# Editing a minibinder against a STAS/SEC14 domain-containing protein

The target is a STAS/SEC14 domain-containing protein from Adhaeribacter.

Target sequence: MEEVYFKEDYLTLYYNRQNKTARAVWNGFLSGETLRHAIEQCNQLLDEEKPTNWLADNRKMKAIRQKDQVWIQANMIPKIVASSLRKMATLVSEDIFNRMAIENLFVKANDLIKFDHQYFKNEKAATQWLEEKHSIPS

Starting binder: SEELVEQIIAGVEFNVANGFTPEEFYALLKQFLIDNKLPKADELDFDLVKELYDFTKENPDDDVEDELKEYAKKILDSVQ

The two are predicted to dock like this:
């Protein structure tokens, strides 16, 4: 059962304690203090709940300004790298500029990330991949 | 709209910062405008786009927000 951890027009953050999965649903154009506050909520969830799975639902997220990308690189990426995460699924944005910005952030972080990260267009595929077991059933 | 202006600015900032050419930015911006249903997106003027690109590249400083908005609005108006 998912609990609502944080809810605003621009971000709804869910957590499921049974499968240790956070789900972040982003909406619209965010910048400056609003974006920082939203990311601080994500970082707080990472620290408090120590999820093993993260579903970043970026489908309705819009472009990210370059200054905000720099801030994310400095203030969110290190938290993700140091976190309990084992898998992250990203539902790609409908916005071409958002897709490029997100991809660039993770390309830059690639040598630091220890978890599996994959991009998806379809929510069902993303959730199935997060729940995926070994290729040889136990 | 004001959101579209911000998105165009975010797009050019990213492309300049990451070494995309004006021609590459033009192609991406045209696709962005098509995706947002701008009726004259297929008539996007490369010279207008290059003006925004060159201005952004020559002015990496925050102090030019109003100028960036002006260029982006001109582009947006041209494809309405």
């Amino acid at each position: 059962m998912e609990e609502v951890y944080f809810k605003e027009d621009y971000l709804t953050l869910y957590y499921n304690r049974q499968n240790k999965t956070a789900r972040a649903v982003w909406n619209g154009f965010l910048s400056g203090e609003t974006l920082r506050h939203a990311i601080e909520q994500c970082n707080q969830l990472l620290d408090e709940e120590k999820p093993t799975n993260w579903l970043a639902d970026n489908r309705k997220m819009k472009a990210i300004r370059q200054k905000d990308q720099v801030w994310i690189q400095a203030n969110m990426i290190p938290k993700i790298v140091a976190s309990s995460l084992r898998k992250m699924a990203t539902l790609v944005s409908e916005d071409i500029f958002n897709r490029m910005a997100i991809e660039n952030l993770f390309v830059k972080a690639n040598d630091l990330i220890k978890f599996d990260h994959q991009y998806f267009k379809n929510e069902k595929a993303a959730t199935q991949w997060l729940e995926e077991k070994h290729s040889i059933p136990s | 709209s004001e959101e579209l202006v911000e998105q165009i600015i975010a797009g050019v900032e990213f492309n300049v910062a990451n070494g995309f050419t004006p021609e590459e930015f033009y192609a991406l911006l045209k696709q962005f405008l098509i995706d947002n249903k701008l009726p004259k997106a297929d008539e996007l003027d490369f010279d207008l786009v290059k003006e925004l690109y060159d201005f952004t590249k020559e002015n990496p400083d925050d102090d030019v927000e109003d100028e960036l908005k002006e260029y982006a609005k001109k582009i947006l108006d041209s494809v309405q």

Every structure here, and every verdict on whether an edit helps, hurts or preserves binding, is computed rather than measured.

## E3K

The binder's E3, in helix 1, rests against the target's F29. Does E3K undermine what the starting design already does well?

Prediction: Yes, it undermines it, and the starting design remains the running best. K3 finds no lasting partner. The binder's F14 picks up target Q69, but its E13 loses a hydrogen bond to the backbone of target Q66. A positive charge may be unwelcome near the target's K62 and R65.

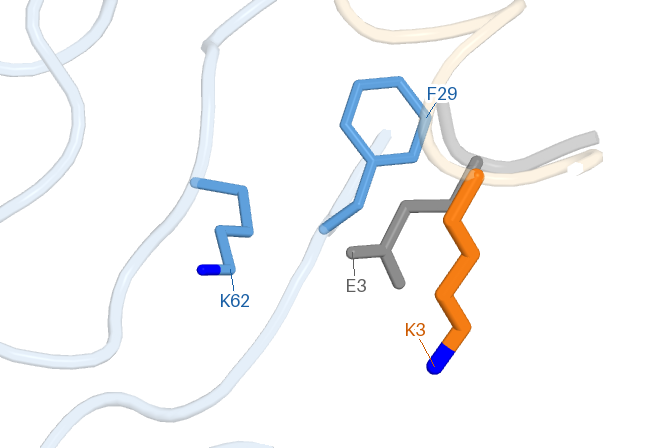
E3K beside target F29 and K62, with the old side chain gray, the new one orange and target residues blue, as in all the close-ups. Here and below, any dashes link polar atoms that lie close in one sampled model; only those that persist from model to model count as bonds in the text.

## A10M + Q31M

The binder's A10, in helix 1, lies against target R65, and its Q31, in helix 2, against target I96. Is there any binding benefit from A10M + Q31M?

Prediction: None. The pair is a severe liability and is dropped. The mutant cannot be placed reliably on the target. Methionine may be too large for the space alanine occupies, but either edit could be responsible.

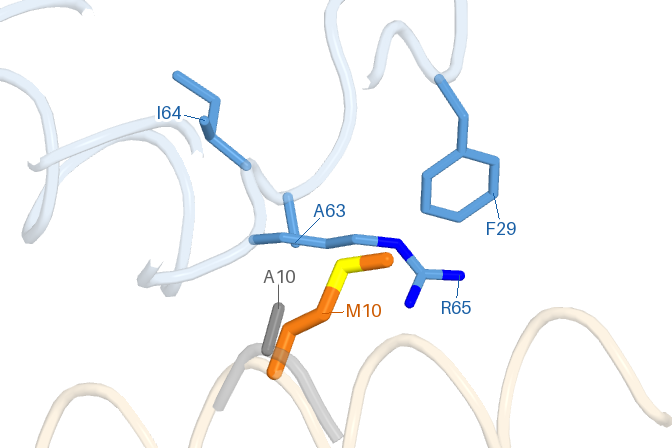
A10M with target F29, A63, I64 and R65.

## Q31H + D62Y

Binder Q31 touches target I96, while the binder's loop residue D62 lies against target K67 and forms a salt bridge with it. Is Q31H + D62Y worth making?

Prediction: Probably not; binding is expected to fall, so both edits are set aside. H31 still reaches I96, but Y62 has no stable contact, and binder F32 loses I96. The missing charge pair is a plausible cause, though the histidine may contribute.

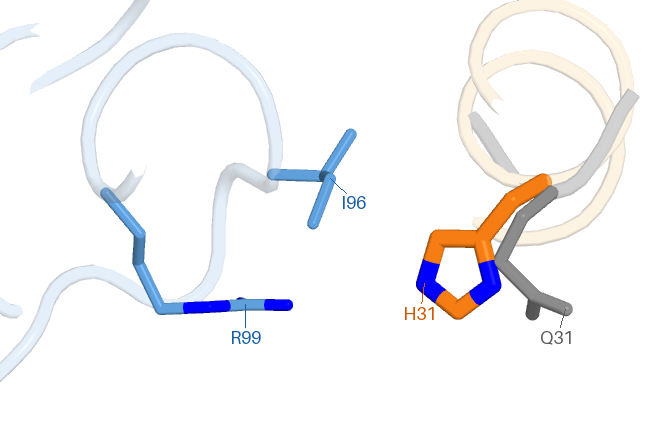
Q31H with target I96 and R99.

## E13K

Binder E13, in helix 1, contacts target R65 and Q66, with a salt bridge to the arginine and a hydrogen bond to the glutamine's backbone. Does E13K reduce affinity?

Prediction: Yes, modelled affinity drops sharply, and E13 stays. No trustworthy bound arrangement emerges. Reversing the charge probably turns attraction to R65 into repulsion.

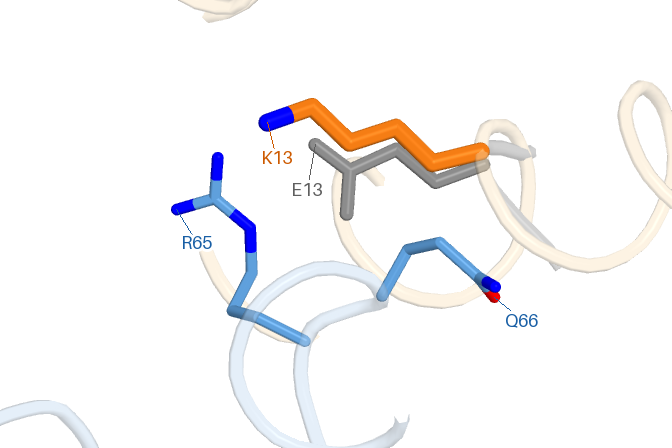
E13K, laid onto the earlier design's pose, with target R65 and Q66.

## A17Y

The binder's A17, in helix 1, sits against target Q66. Does A17Y undercut the running best?

Prediction: No, it keeps pace, though without a gain it is not adopted. Y17 touches Q66 just as alanine does. There seems to be room for a ring here, but little for it to gain.

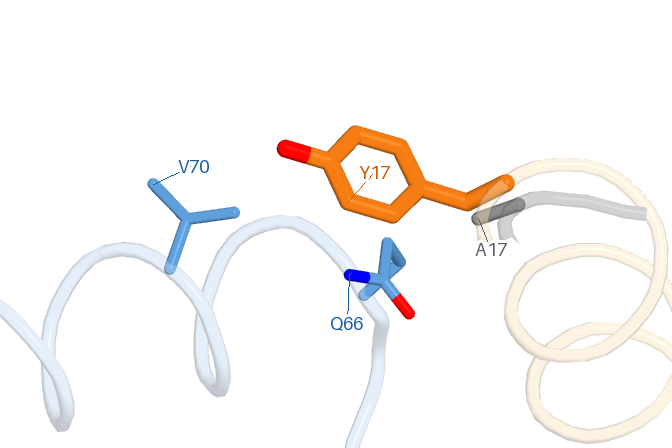
A17Y with target Q66 and V70.

## F32T

Binder F32, in helix 2, meets the target's hydrophobic I96 and F97. Does binding benefit from F32T?

Prediction: No. It is a major liability and is discarded. T32 keeps F97 but loses I96. Binder L28 gains F97, while binder Q7 and Q31 lose target A63 and I96, respectively. A small, polar side chain probably cannot cover this surface as the aromatic ring does.

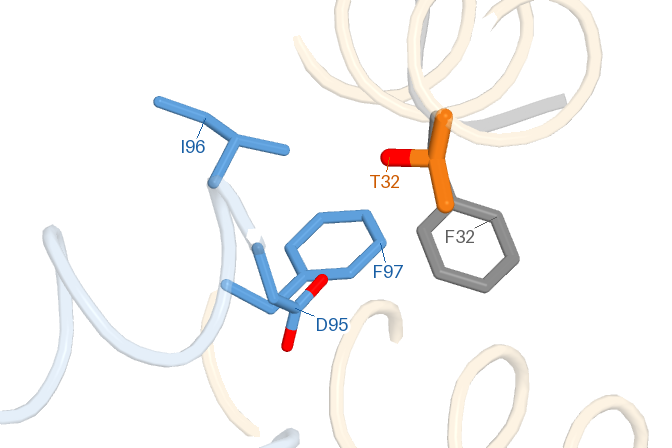
F32T with target D95, I96 and F97.

## Q7N + F14K

In the binder's helix 1, Q7 touches target K62 and A63 and hydrogen-bonds to target D95. Binder F14 lies across target M100, A101 and N104. Would Q7N + F14K be worth it?

Prediction: Probably not; a steep fall in binding is expected, and neither edit is kept. The mutant has no convincing placement on the target. Putting a charge against a largely nonpolar patch is a likely cost, but it cannot be separated from the shortening at position 7.

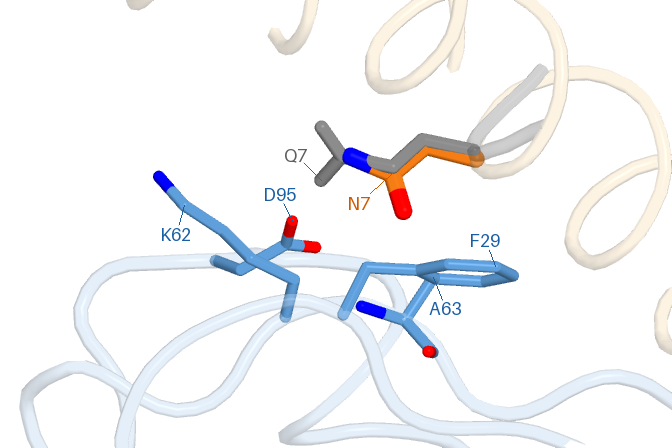
Q7N, laid onto the earlier design's pose, with target F29, K62, A63 and D95.

## Q31N

Binder Q31 leans on target I96, and asparagine offers the same amide on a chain one carbon shorter. Does Q31N lower affinity?

Prediction: Yes, computed affinity decreases, so Q31 stays. N31 makes no steady contact, and binder L28 also loses I96. Reach appears to matter here, since the amide alone does not preserve the contact.

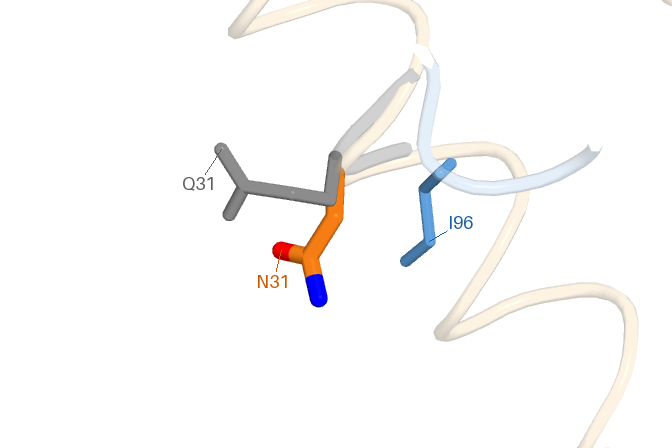
Q31N with target I96.

## N15L + L29F

The binder's N15, in helix 1, only grazes target F97 and M100, and its L29, in helix 2, only grazes F97. Does N15L + L29F undermine the running best?

Prediction: Yes, it sets the design back and is not carried forward. L15 settles against M100, but F29 of the binder still hardly reaches target F97, and binder F25 loses its hold on that residue. One or both edits may disturb the existing fit.

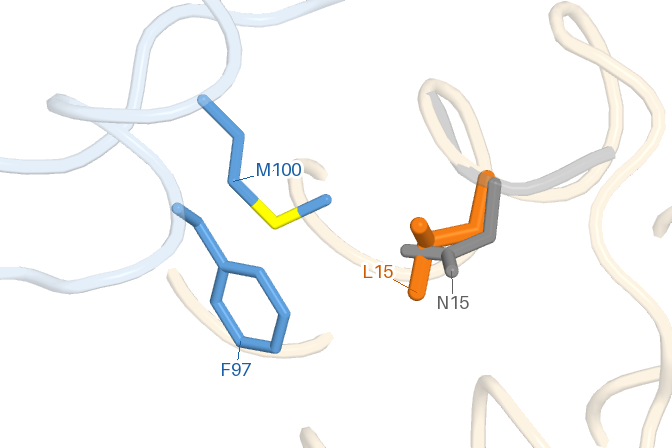
N15L with target F97 and M100.

## E65L

The binder's E65, in helix 4, forms a salt bridge with the target's R65. Any binding benefit from E65L?

Prediction: None. It is a liability and is left behind. L65 merely brushes the arginine. Binder E6 loses its own salt bridge to R65, and binder I9 and E13 no longer nestle against it, although binder F14 gains target Q69. The acid may help position R65 for its other partners.

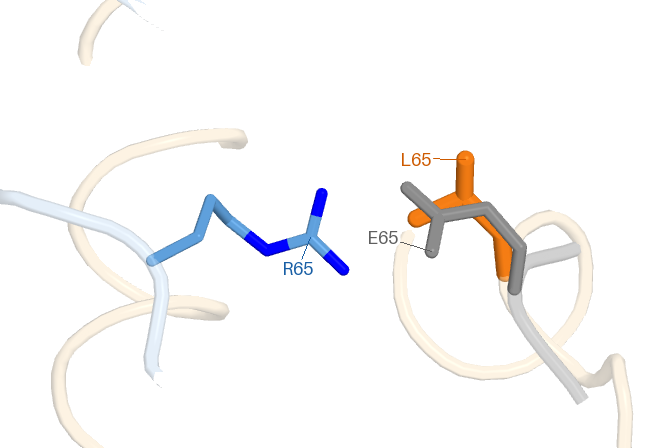
E65L with target R65.

## E6Y + E65D

Binder E6, in helix 1, touches target F29. Both it and binder E65 form salt bridges with target R65. Is E6Y + E65D worth making?

Prediction: Probably, yes. A gain in binding is expected, and this mutant becomes the running best. Y6 keeps F29 but gives up the salt bridge, while D65 retains its own. Binder I9 and E13 lose their close packing with R65. Tyrosine may suit the aromatic F29 better than glutamate does, but neither edit can be credited alone.

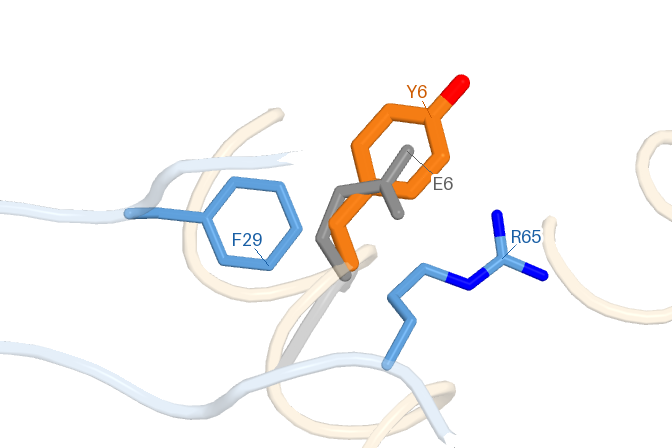
E6Y with target F29 and R65.

## E13Q

In the new running best, binder E13 keeps its salt bridge to target R65 and its hydrogen bond to the backbone of target Q66. Does E13Q reduce affinity?

Prediction: Yes, modelled affinity falls a long way, and the edit is rejected. Q13 hydrogen-bonds to R65, but both original interactions disappear, and binder E3 loses target F29. Glutamine has nearly the shape of glutamate, which points to the negative charge as the important feature.

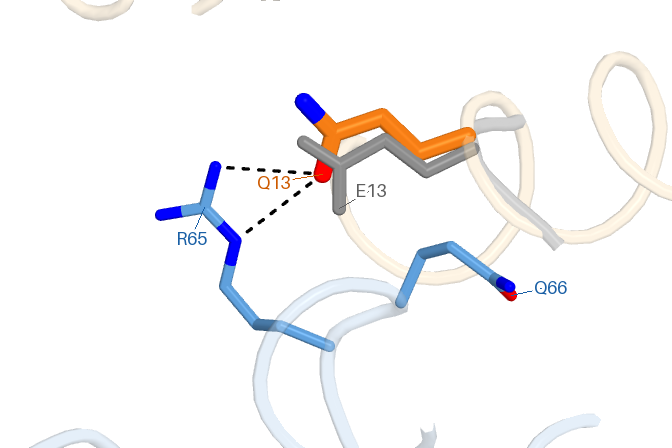
E13Q with target R65 and Q66.

## Q7S + L28V

Binder Q7 now contacts target K62 and A63, and binder L28, in helix 2, contacts target I96 and M100. Does Q7S + L28V weaken the running best?

Prediction: No, it holds level, and the running best is unchanged. S7 trades its packing for a hydrogen bond to target D95, while V28 keeps I96 and M100 and adds F97. Binder I9 and E13 close up on target R65 again, but binder E3 and F20 lose target F29 and M100, respectively. The gains and losses may cancel.

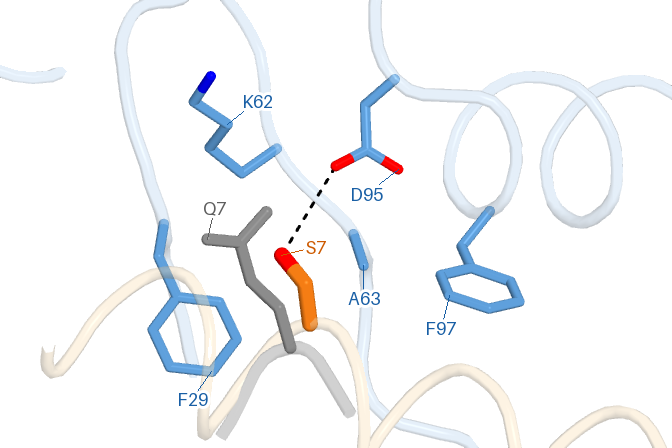
Q7S with target F29, K62, A63, D95 and F97.

## F25W + F32L

In the binder's helix 2, F25 touches target F97, and F32 touches both I96 and F97. Is any binding gained from F25W + F32L?

Prediction: None. The pair is a heavy liability and is dropped. W25 and L32 both touch F97, but position 32 loses I96. Binder E3, Q7 and L28 also lose target F29, A63 and I96, respectively. The echo of F32T suggests that position 32 needs its ring, though the larger tryptophan may share the blame.

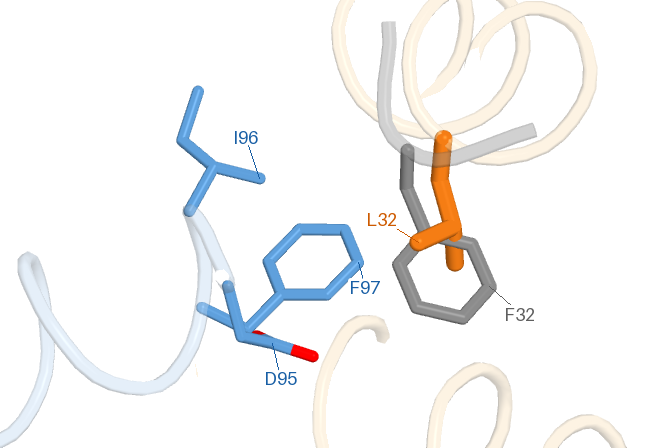
F32L with target D95, I96 and F97.

## I9M

The binder's I9, in helix 1, now only skims target R65. Is I9M worth it?

Prediction: Not for binding; no change is expected, so I9 stays. M9 makes the same glancing contact. This position is probably too peripheral for an exchange of nonpolar side chains to matter.

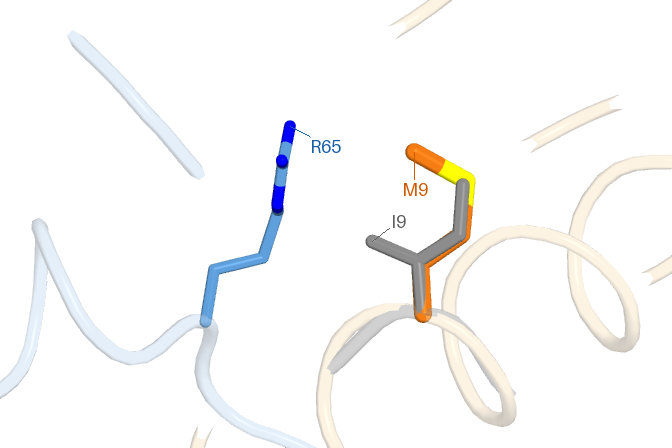
I9M with target R65.

## E13M

Binder E13 pairs with the charge of target R65 and hydrogen-bonds to the backbone of target Q66. Does E13M cost affinity?

Prediction: Yes, computed affinity plunges, and E13 is retained. M13 only brushes Q66. Binder A10 loses R65, and binder D65 loses its salt bridge to it. Together with lysine and glutamine, methionine suggests that a long side chain cannot stand in for the acid.

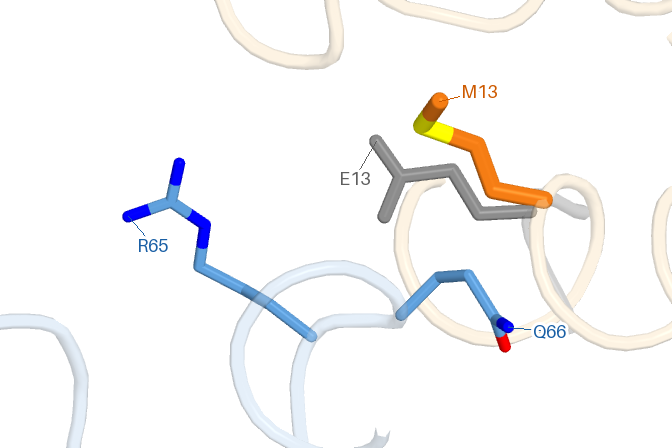
E13M with target R65 and Q66.

## Y6M

Binder Y6 rests on target F29. Does Y6M undermine what the running best does well?

Prediction: No, it builds on it, and this mutant becomes the running best. M6 keeps F29 and also lies against target R65. A flexible, nonpolar chain can probably fit both the aromatic ring and the arginine's hydrocarbon stem more easily than rigid tyrosine can.

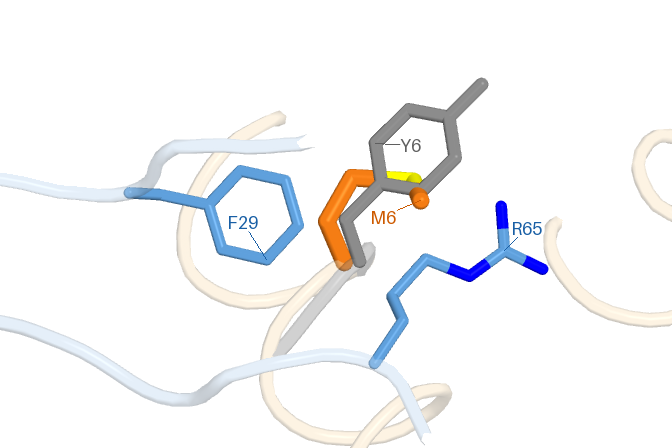
Y6M with target F29 and R65.

## The overall best design

The overall best differs from the start by E6M + E65D. It has a confidently modelled interface and is predicted to bind better than the starting design.

Final binder: SEELVMQIIAGVEFNVANGFTPEEFYALLKQFLIDNKLPKADELDFDLVKELYDFTKENPDDDVDDELKEYAKKILDSVQ

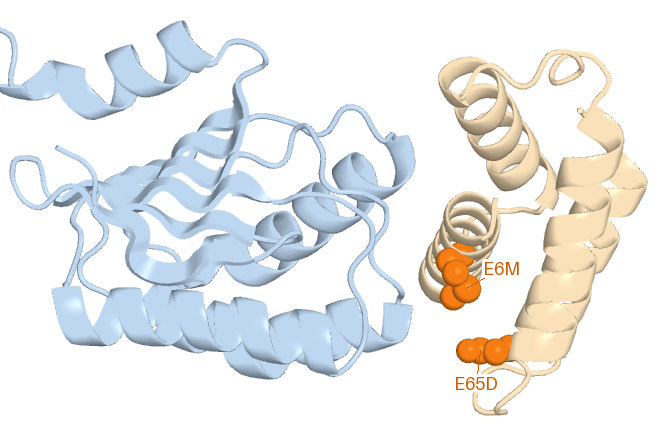
The whole final complex, with the target pale blue, the binder pale orange and the side chains that differ from the start as orange spheres.

## What this target wants from a binder

Around the target's R65, the predictions favor acids: glutamate at binder position 13, where every replacement tried fares much worse, and aspartate or glutamate at 65. Position 6 does best with methionine, spanning target F29 and R65. Nearby, binder E3 touches target F29, A10 lies against R65, and Q7 meets K62, A63 and D95.

On the target's I96, F97 and M100, the predictions favor keeping a hydrophobic cover of binder F14, F20, F25, L28 and F32, with glutamine at 31 long enough to reach I96. The evidence is most direct for F32 and Q31. Binder F14, F25 and L28 change only in pairs, and F20 is untested.

Binder positions 9 and 17 tolerate methionine and tyrosine without predicted gain, as 7 and 28 tolerate serine and valine together. The predictions argue against lysine at 3, removing the acid at 13 or 65, and shrinking 31 or 32. Less certainly, because these edits come in pairs, they also discourage bulk at 10, a charge at 14 and losing the acid at 62.